Mutations in a minibinder against a small ubiquitin-related modifier

The starting design was a 75-residue minibinder modelled against a small ubiquitin-related modifier (SUMO) from Ecdysozoa. All structures and outcomes described here are unverified predictions from a structural model.

Target sequence: MSQGIIRFVVSTMSVGSTERSQEESGRMADNGSEAPAGGDTGVEYIKLKVVGQDSNEVHFRVKNGTAMGKLKKSYADRTGVAVSSLRFLFDGRRINDDDTPKTLEMEEDDVIEVYQEQLGGSC

Starting design: PRRRRRRLRRLLRILLRNRRRLRVIIRNNDDDDGTITLYIYIMTPGGGGKITPIIIIFDADDEEAIEFIRLLLRQ

Here is the predicted structure of the unmutated complex.
Amino acid sequence: MSQGIIRFVVSTMSVGSTERSQEESGRMADNGSEAPAGGDTGVEYIKLKVVGQDSNEVHFRVKNGTAMGKLKKSYADRTGVAVSSLRFLFDGRRINDDDTPKTLEMEEDDVIEVYQEQLGGSC
Amino acid sequence: PRRRRRRLRRLLRILLRNRRRLRVIIRNNDDDDGTITLYIYIMTPGGGGKITPIIIIFDADDEEAIEFIRLLLRQ
Repeated sequence: MSQGIIRFVVSTMSVGSTERSQEESGRMADNGSEAPAGGDTGVEYIKLKVVGQDSNEVHFRVKNGTAMGKLKKSYADRTGVAVSSLRFLFDGRRINDDDTPKTLEMEEDDVIEVYQEQLGGSC
Repeated sequence: PRRRRRRLRRLLRILLRNRRRLRVIIRNNDDDDGTITLYIYIMTPGGGGKITPIIIIFDADDEEAIEFIRLLLRQ
């Protein structure tokens, strides 16, 4: 039985002094064996730009059905803060955890703005 | 235009060109709802460059995601 295919791992590609003698093992061309009938809705990944107050940008690639709560958690996790300490806005509206790019009608290269929740000041 | 037909494939090509500078962190979100989050960083030479984080969120049973990860790590 195969356990979880992917575990939590910190993986750095080790720099081996590897002289690659690349073998062209029958390089076949993936020359357009593409499915003709597109119509594959919901399989596309779109890029969203998440911009913080410091002009830091993080680029997300998500499907139209991905819950935005996951995006919010991932952003907060990388910065070491609670997701509840941040506000995520799209087009001036707060993004809820249940929102998706599809329900928000997001397009490629749309921008999400991140602000800190006011700490201890506003009631 | 069909500019979005395989955006992950284009991204994969860029990442493989820079694989000496890649740092990849994979989080398995089994206890969340079965998603995998991939954190990808491209380090610039000299350390003075900008690192642009890329985060990709996959469903754990997504064959496209598994193939993407397999190709990214195999090389």

The binder's third strand ran alongside a target strand, with P53, I55 and I57 making backbone hydrogen bonds to target H59 and R61. Binder I55 and I57 packed between that strand and the adjacent helix, around target F60. The binder's arginine-rich N-terminal region met target E44, Y45 and E108, and binder L11 rested on target R61. Each variant was compared with the reference, the best design up to that point. All mutations were in the binder.

1. For L8V+I55W, the predicted binding verdict was strongly unfavorable. Binder L8 had packed on target Y45, and I55 on target V58, F60 and S74. The variant could not be placed reliably. Tryptophan may have been too bulky for the site, although the shorter valine could also have contributed.

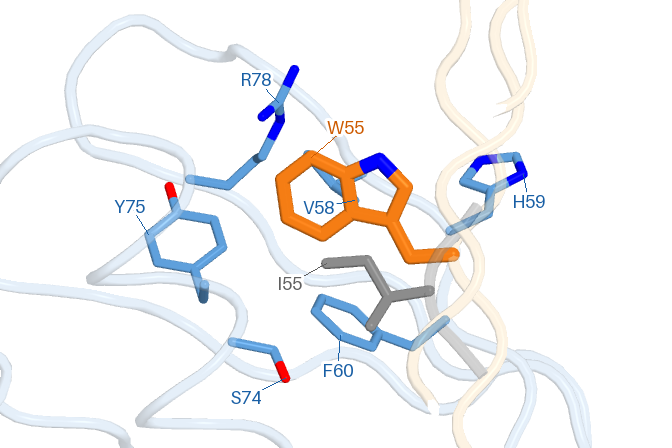
I55W near target V58, F60 and S74, with the old side chain gray, the new one orange and target residues blue. Only one of the repeated predictions is pictured each time, with dashes for its possible hydrogen bonds; some don't hold up in repeat predictions, and the text doesn't count them.

2. R5S+N28R was predicted to outperform the starting design and became the reference. Binder R5 had lacked a steady contact, whereas S5 hydrogen-bonded to target E44 and the Y45 backbone and packed on both residues. The pose shifted, and binder R6 and R7 gained backbone hydrogen bonds to target E44. Position 28 made no steady contact either way. A small polar residue plausibly let the loop settle closer, though serine was not tested alone.

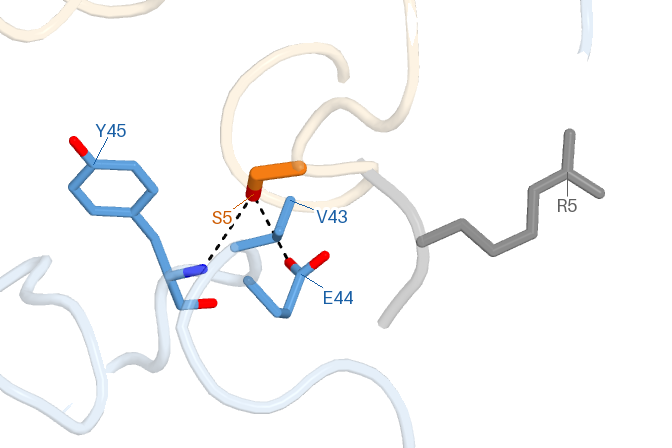
R5S beside target V43, E44 and Y45.

3. The P53T+R74H variant was predicted to bind about as well as the reference and was not kept. Binder T53 preserved proline's packing on target V58 and R78 and its backbone bond to target H59, while adding a hydrogen bond to R78. Binder T52 lost its packing on target H59, possibly offsetting that gain. Position 74 had no steady contact.

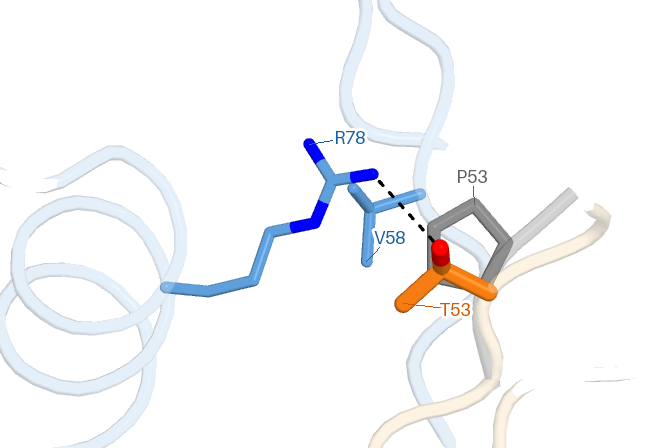
P53T beside target V58 and R78.

4. With I57V+D59G introduced, predicted affinity fell sharply. Binder I57 had packed against target F60, V62, K70 and L71, while D59 only grazed target K70. No dependable pose emerged. Valine may have underfilled the hydrophobic site, or glycine may have loosened the strand.

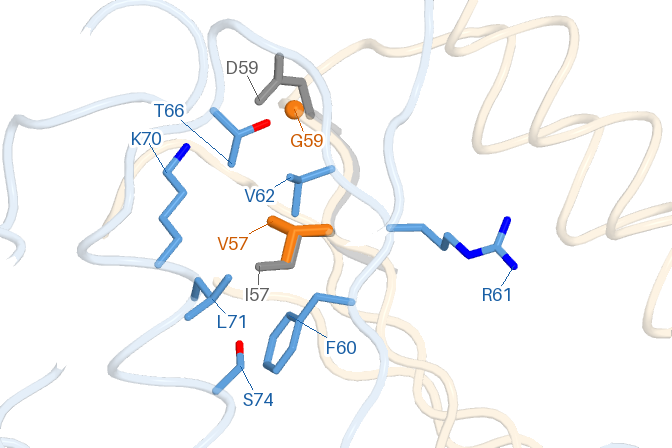
I57V and D59G near target F60, V62, K70 and L71.

5. The predicted verdict on I55H+I57K was strongly unfavorable. Both isoleucines had packed on target F60 and hydrogen-bonded through their backbones to the target strand, and the model found no convincing placement without them. Polar or charged side chains probably suited this hydrophobic surface poorly.

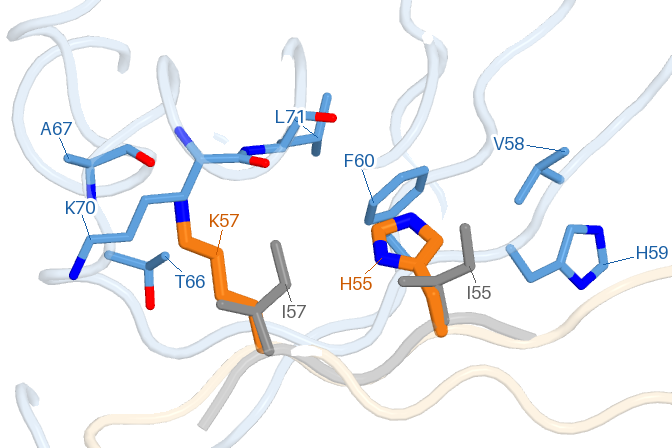
I55H and I57K near target V58, F60, K70 and L71.

6. R3F+L72H performed far below the reference in the model. Binder R3 had packed on target V43, but F3 only brushed target E44, and H72 lost leucine's marginal contact with target V10. In the shifted pose, binder S5 lost its side-chain bond to target E44 and its packing on E44 and Y45. Disturbing that loop was one possible cause.

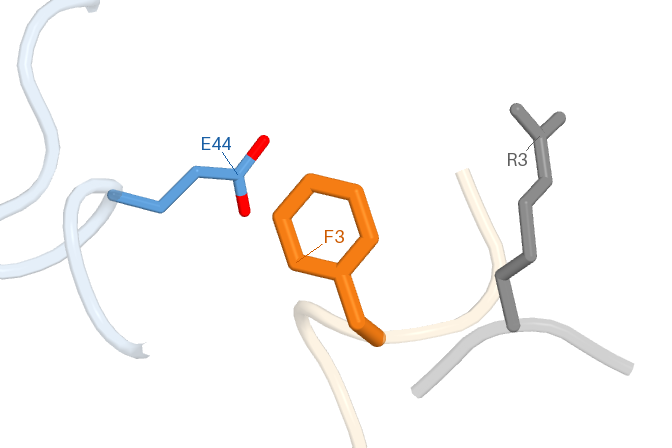
R3F near target E44.

7. The L11F+I25L variant was expected to bind about equally well, and the reference stayed. Binder F11 packed on target R61 as leucine had, and L25 gave up only a faint contact with target I5. Either hydrophobic residue at position 11 apparently suited the arginine's long side chain.

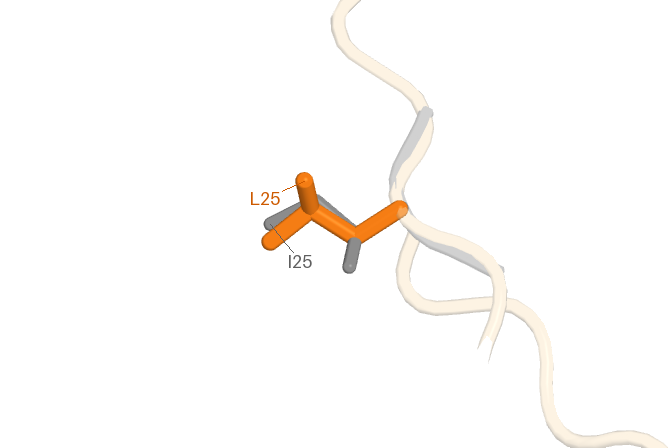
I25L, with no target residue close enough to be drawn.

8. With R23V+I26K introduced, predicted affinity held steady, and neither mutation was retained. Binder V23 removed a positive charge near target R7, while K26 lost light contacts with target I5 and I6. Neither new residue engaged the target steadily, suggesting that these contacts were peripheral.

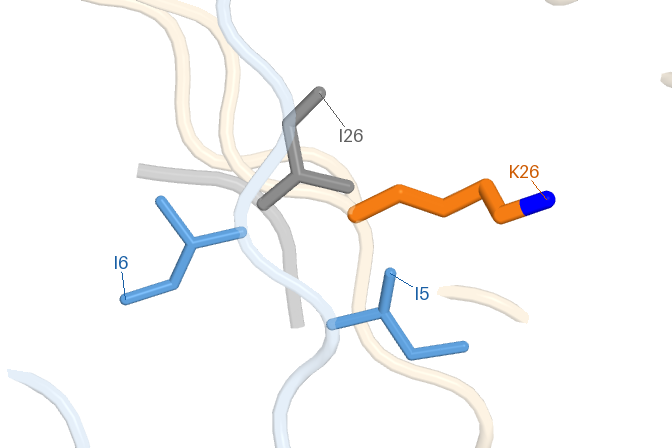
I26K near target I5 and I6.

9. For L11Q+T35Y, the computed verdict was unfavorable. Binder Q11 replaced packing on target R61 with a hydrogen bond. Binder Y35 kept threonine's packing on target K70 and also reached target T66 and the A67 backbone. However, binder S5 lost contacts with target E44 and Y45 as the pose moved, which may have outweighed the additions.

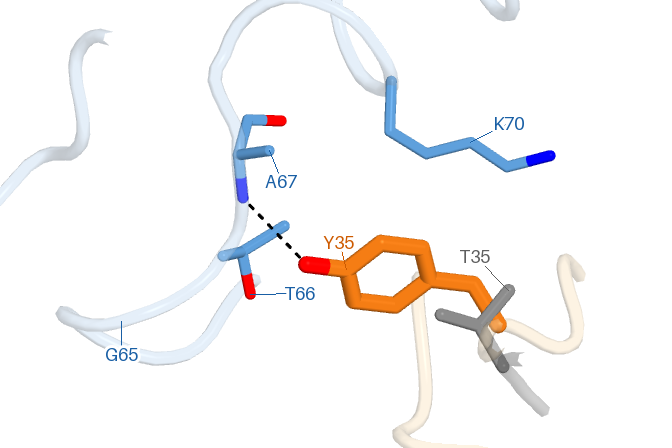
T35Y beside target T66, A67 and K70.

10. R7H+T52D was predicted to underperform the reference. Binder R7 had formed salt bridges with target E44 and E108, whereas H7 contacted target R61 instead. Binder D52 still packed on target H59 but brought a negative charge close to target E57, and binder S5 disengaged from target E44. Both mutations plausibly worsened the charge match.

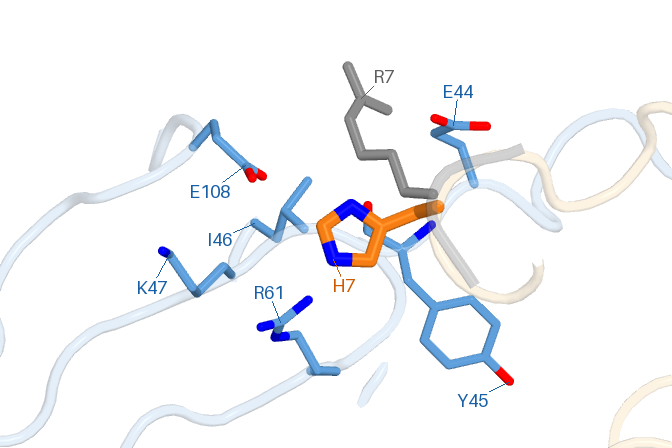
R7H among target E44, R61 and E108.

11. The F58Y+R74A variant was predicted to bind far worse. Binder Y58 packed on target Y45 as phenylalanine had, and position 74 remained without steady contact. The pose shifted and binder Y39 left target R78, but the contacts did not explain so large a decline.

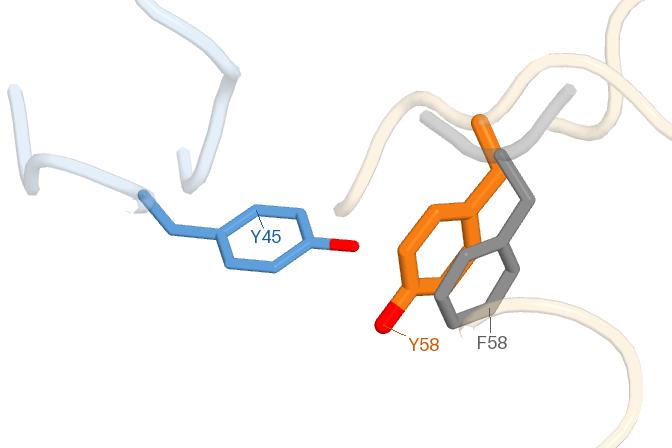
F58Y beside target Y45.

12. With L16K+Q75L introduced, predicted affinity fell. Neither position touched the target steadily before or after, so the interface offered no clear explanation. An indirect effect on the binder's fold was possible.

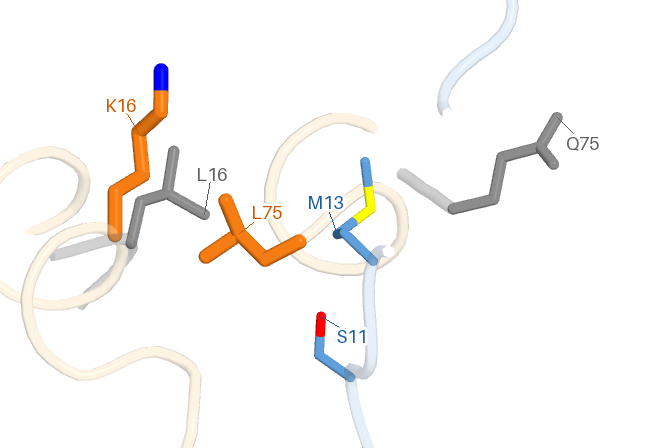
Q75L and L16K, shown with target S11 and M13.

13. The modelled verdict on R6L+I26D was strongly unfavorable. Binder L6 made a backbone bond to target Y45 in place of arginine's to E44, and D26 lost weak contacts with target I5 and I6. Binder R7 lost its salt bridge and backbone bond to target E44, and S5 its packing on target Y45. This rearrangement may have been costly, though either mutation could have caused it.

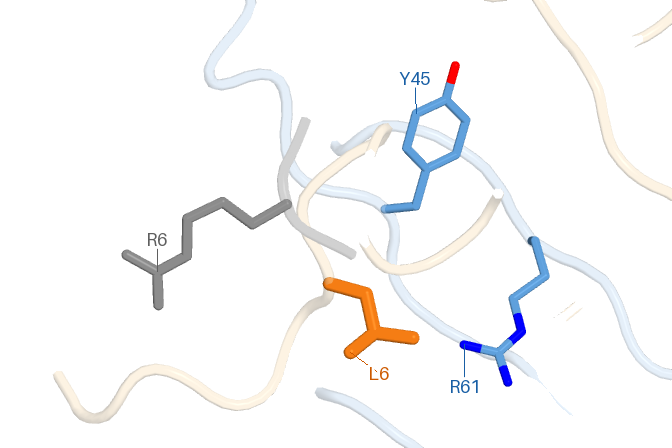
R6L near target Y45 and R61.

14. L11F+I51V was predicted to outperform the reference and replaced it. Binder F11 again packed on target R61, where an aromatic ring could favor the positive charge, and position 51 had no steady contact either way. Because L11F had appeared in a neutral pair in variant 7, the gain could not be assigned to it alone, and the contacts left the cause unresolved.

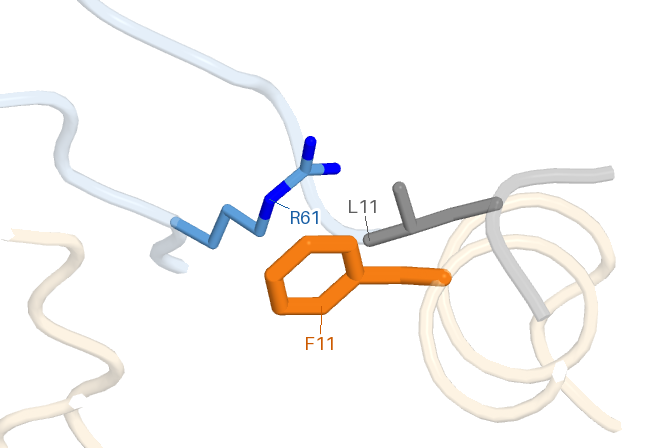
L11F beside target R61.

15. The Y39F+I56M variant was predicted to bind worse. Binder F39 still packed on target R78, and M56 on target R61, so the contacts gave no evident reason. The missing hydroxyl, or the loss of a branched, strand-favoring residue, may have mattered.

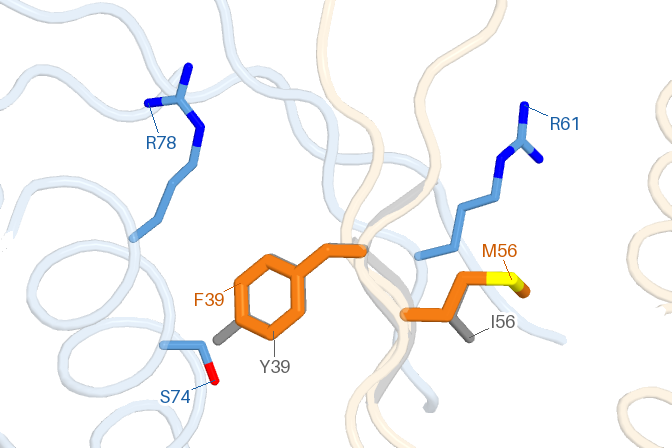
Y39F and I56M near target R61, S74 and R78.

16. With P53T+I54Y introduced, predicted affinity fell. Binder T53 kept proline's contacts, this time without a hydrogen bond to target R78. Binder Y54 packed on target H59, which isoleucine had only grazed, while binder T52 lost its packing there and R7 its packing on target E44. The earlier neutral result with P53T made tyrosine the likelier cause, without proving it.

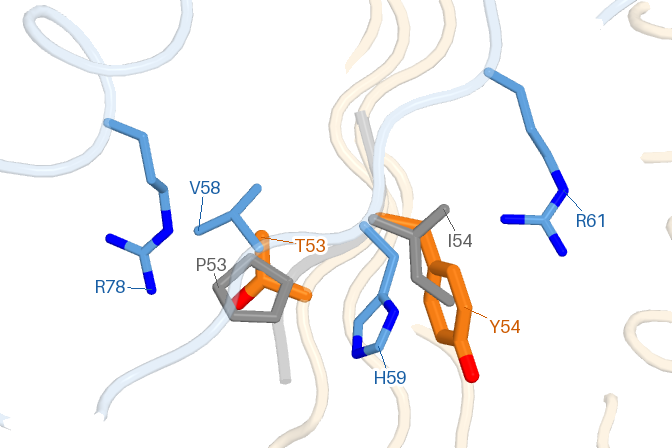
P53T and I54Y near target V58, H59, R61 and R78.

17. For F11K+D33E, the predicted verdict was strongly unfavorable. Binder K11 lost phenylalanine's packing on target R61, E33 lost aspartate's on target K70, and S5 came away from target E44. Repulsion between the new lysine and target R61 may have contributed.

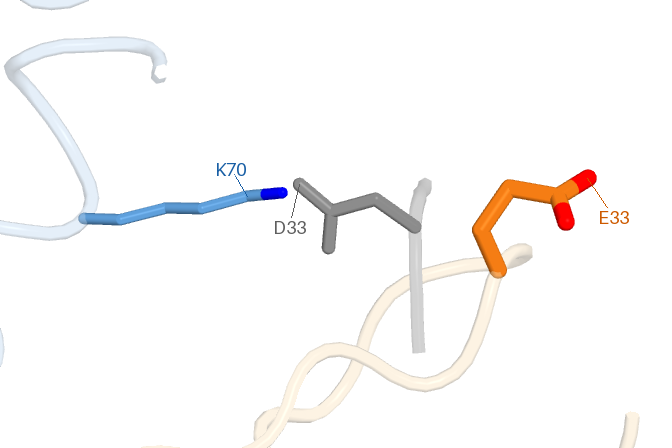
D33E near target K70.

The best design was variant 14, which carried R5S+N28R+L11F+I51V. It was predicted to bind far better than the starting design, with a confidently modelled interface.

Final design: PRRRSRRLRRFLRILLRNRRRLRVIIRRNDDDDGTITLYIYIMTPGGGGKVTPIIIIFDADDEEAIEFIRLLLRQ

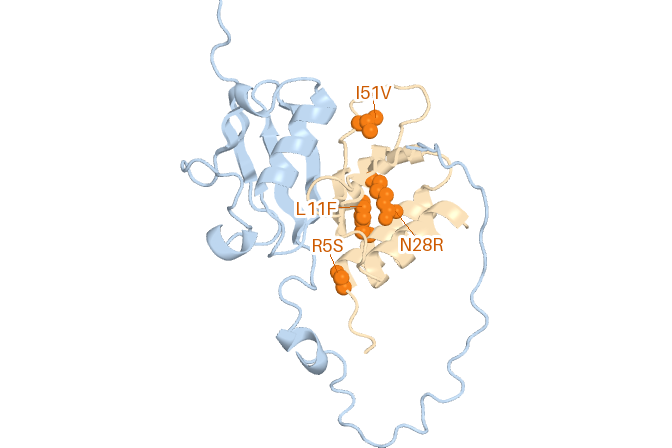
The final complex, with the target pale blue, the binder pale orange and the side chains that differ from the start as orange spheres.

Although mutations were only tested in pairs, the predictions favored a binder strand paired with target H59 and R61, with isoleucines at binder positions 55 and 57 covering the hydrophobic surface around target F60. They also favored a close N-terminal fit, with small polar S5 against target E44 and Y45 and positive R7 near target E44 and E108. A hydrophobic residue at binder position 11, phenylalanine in the best design, suited target R61. Binder L8 and F58 on target Y45, D33 on target K70 and Y39 on target R78 completed the main packing.

The predictions argued against changing the size or polarity of binder residues 55 and 57, placing polar or positive residues at position 11, and bringing negative charge near target E57. Variants that weakened the contacts of binder S5 with target E44 or Y45 were consistently predicted to bind worse, even when they gained contacts elsewhere.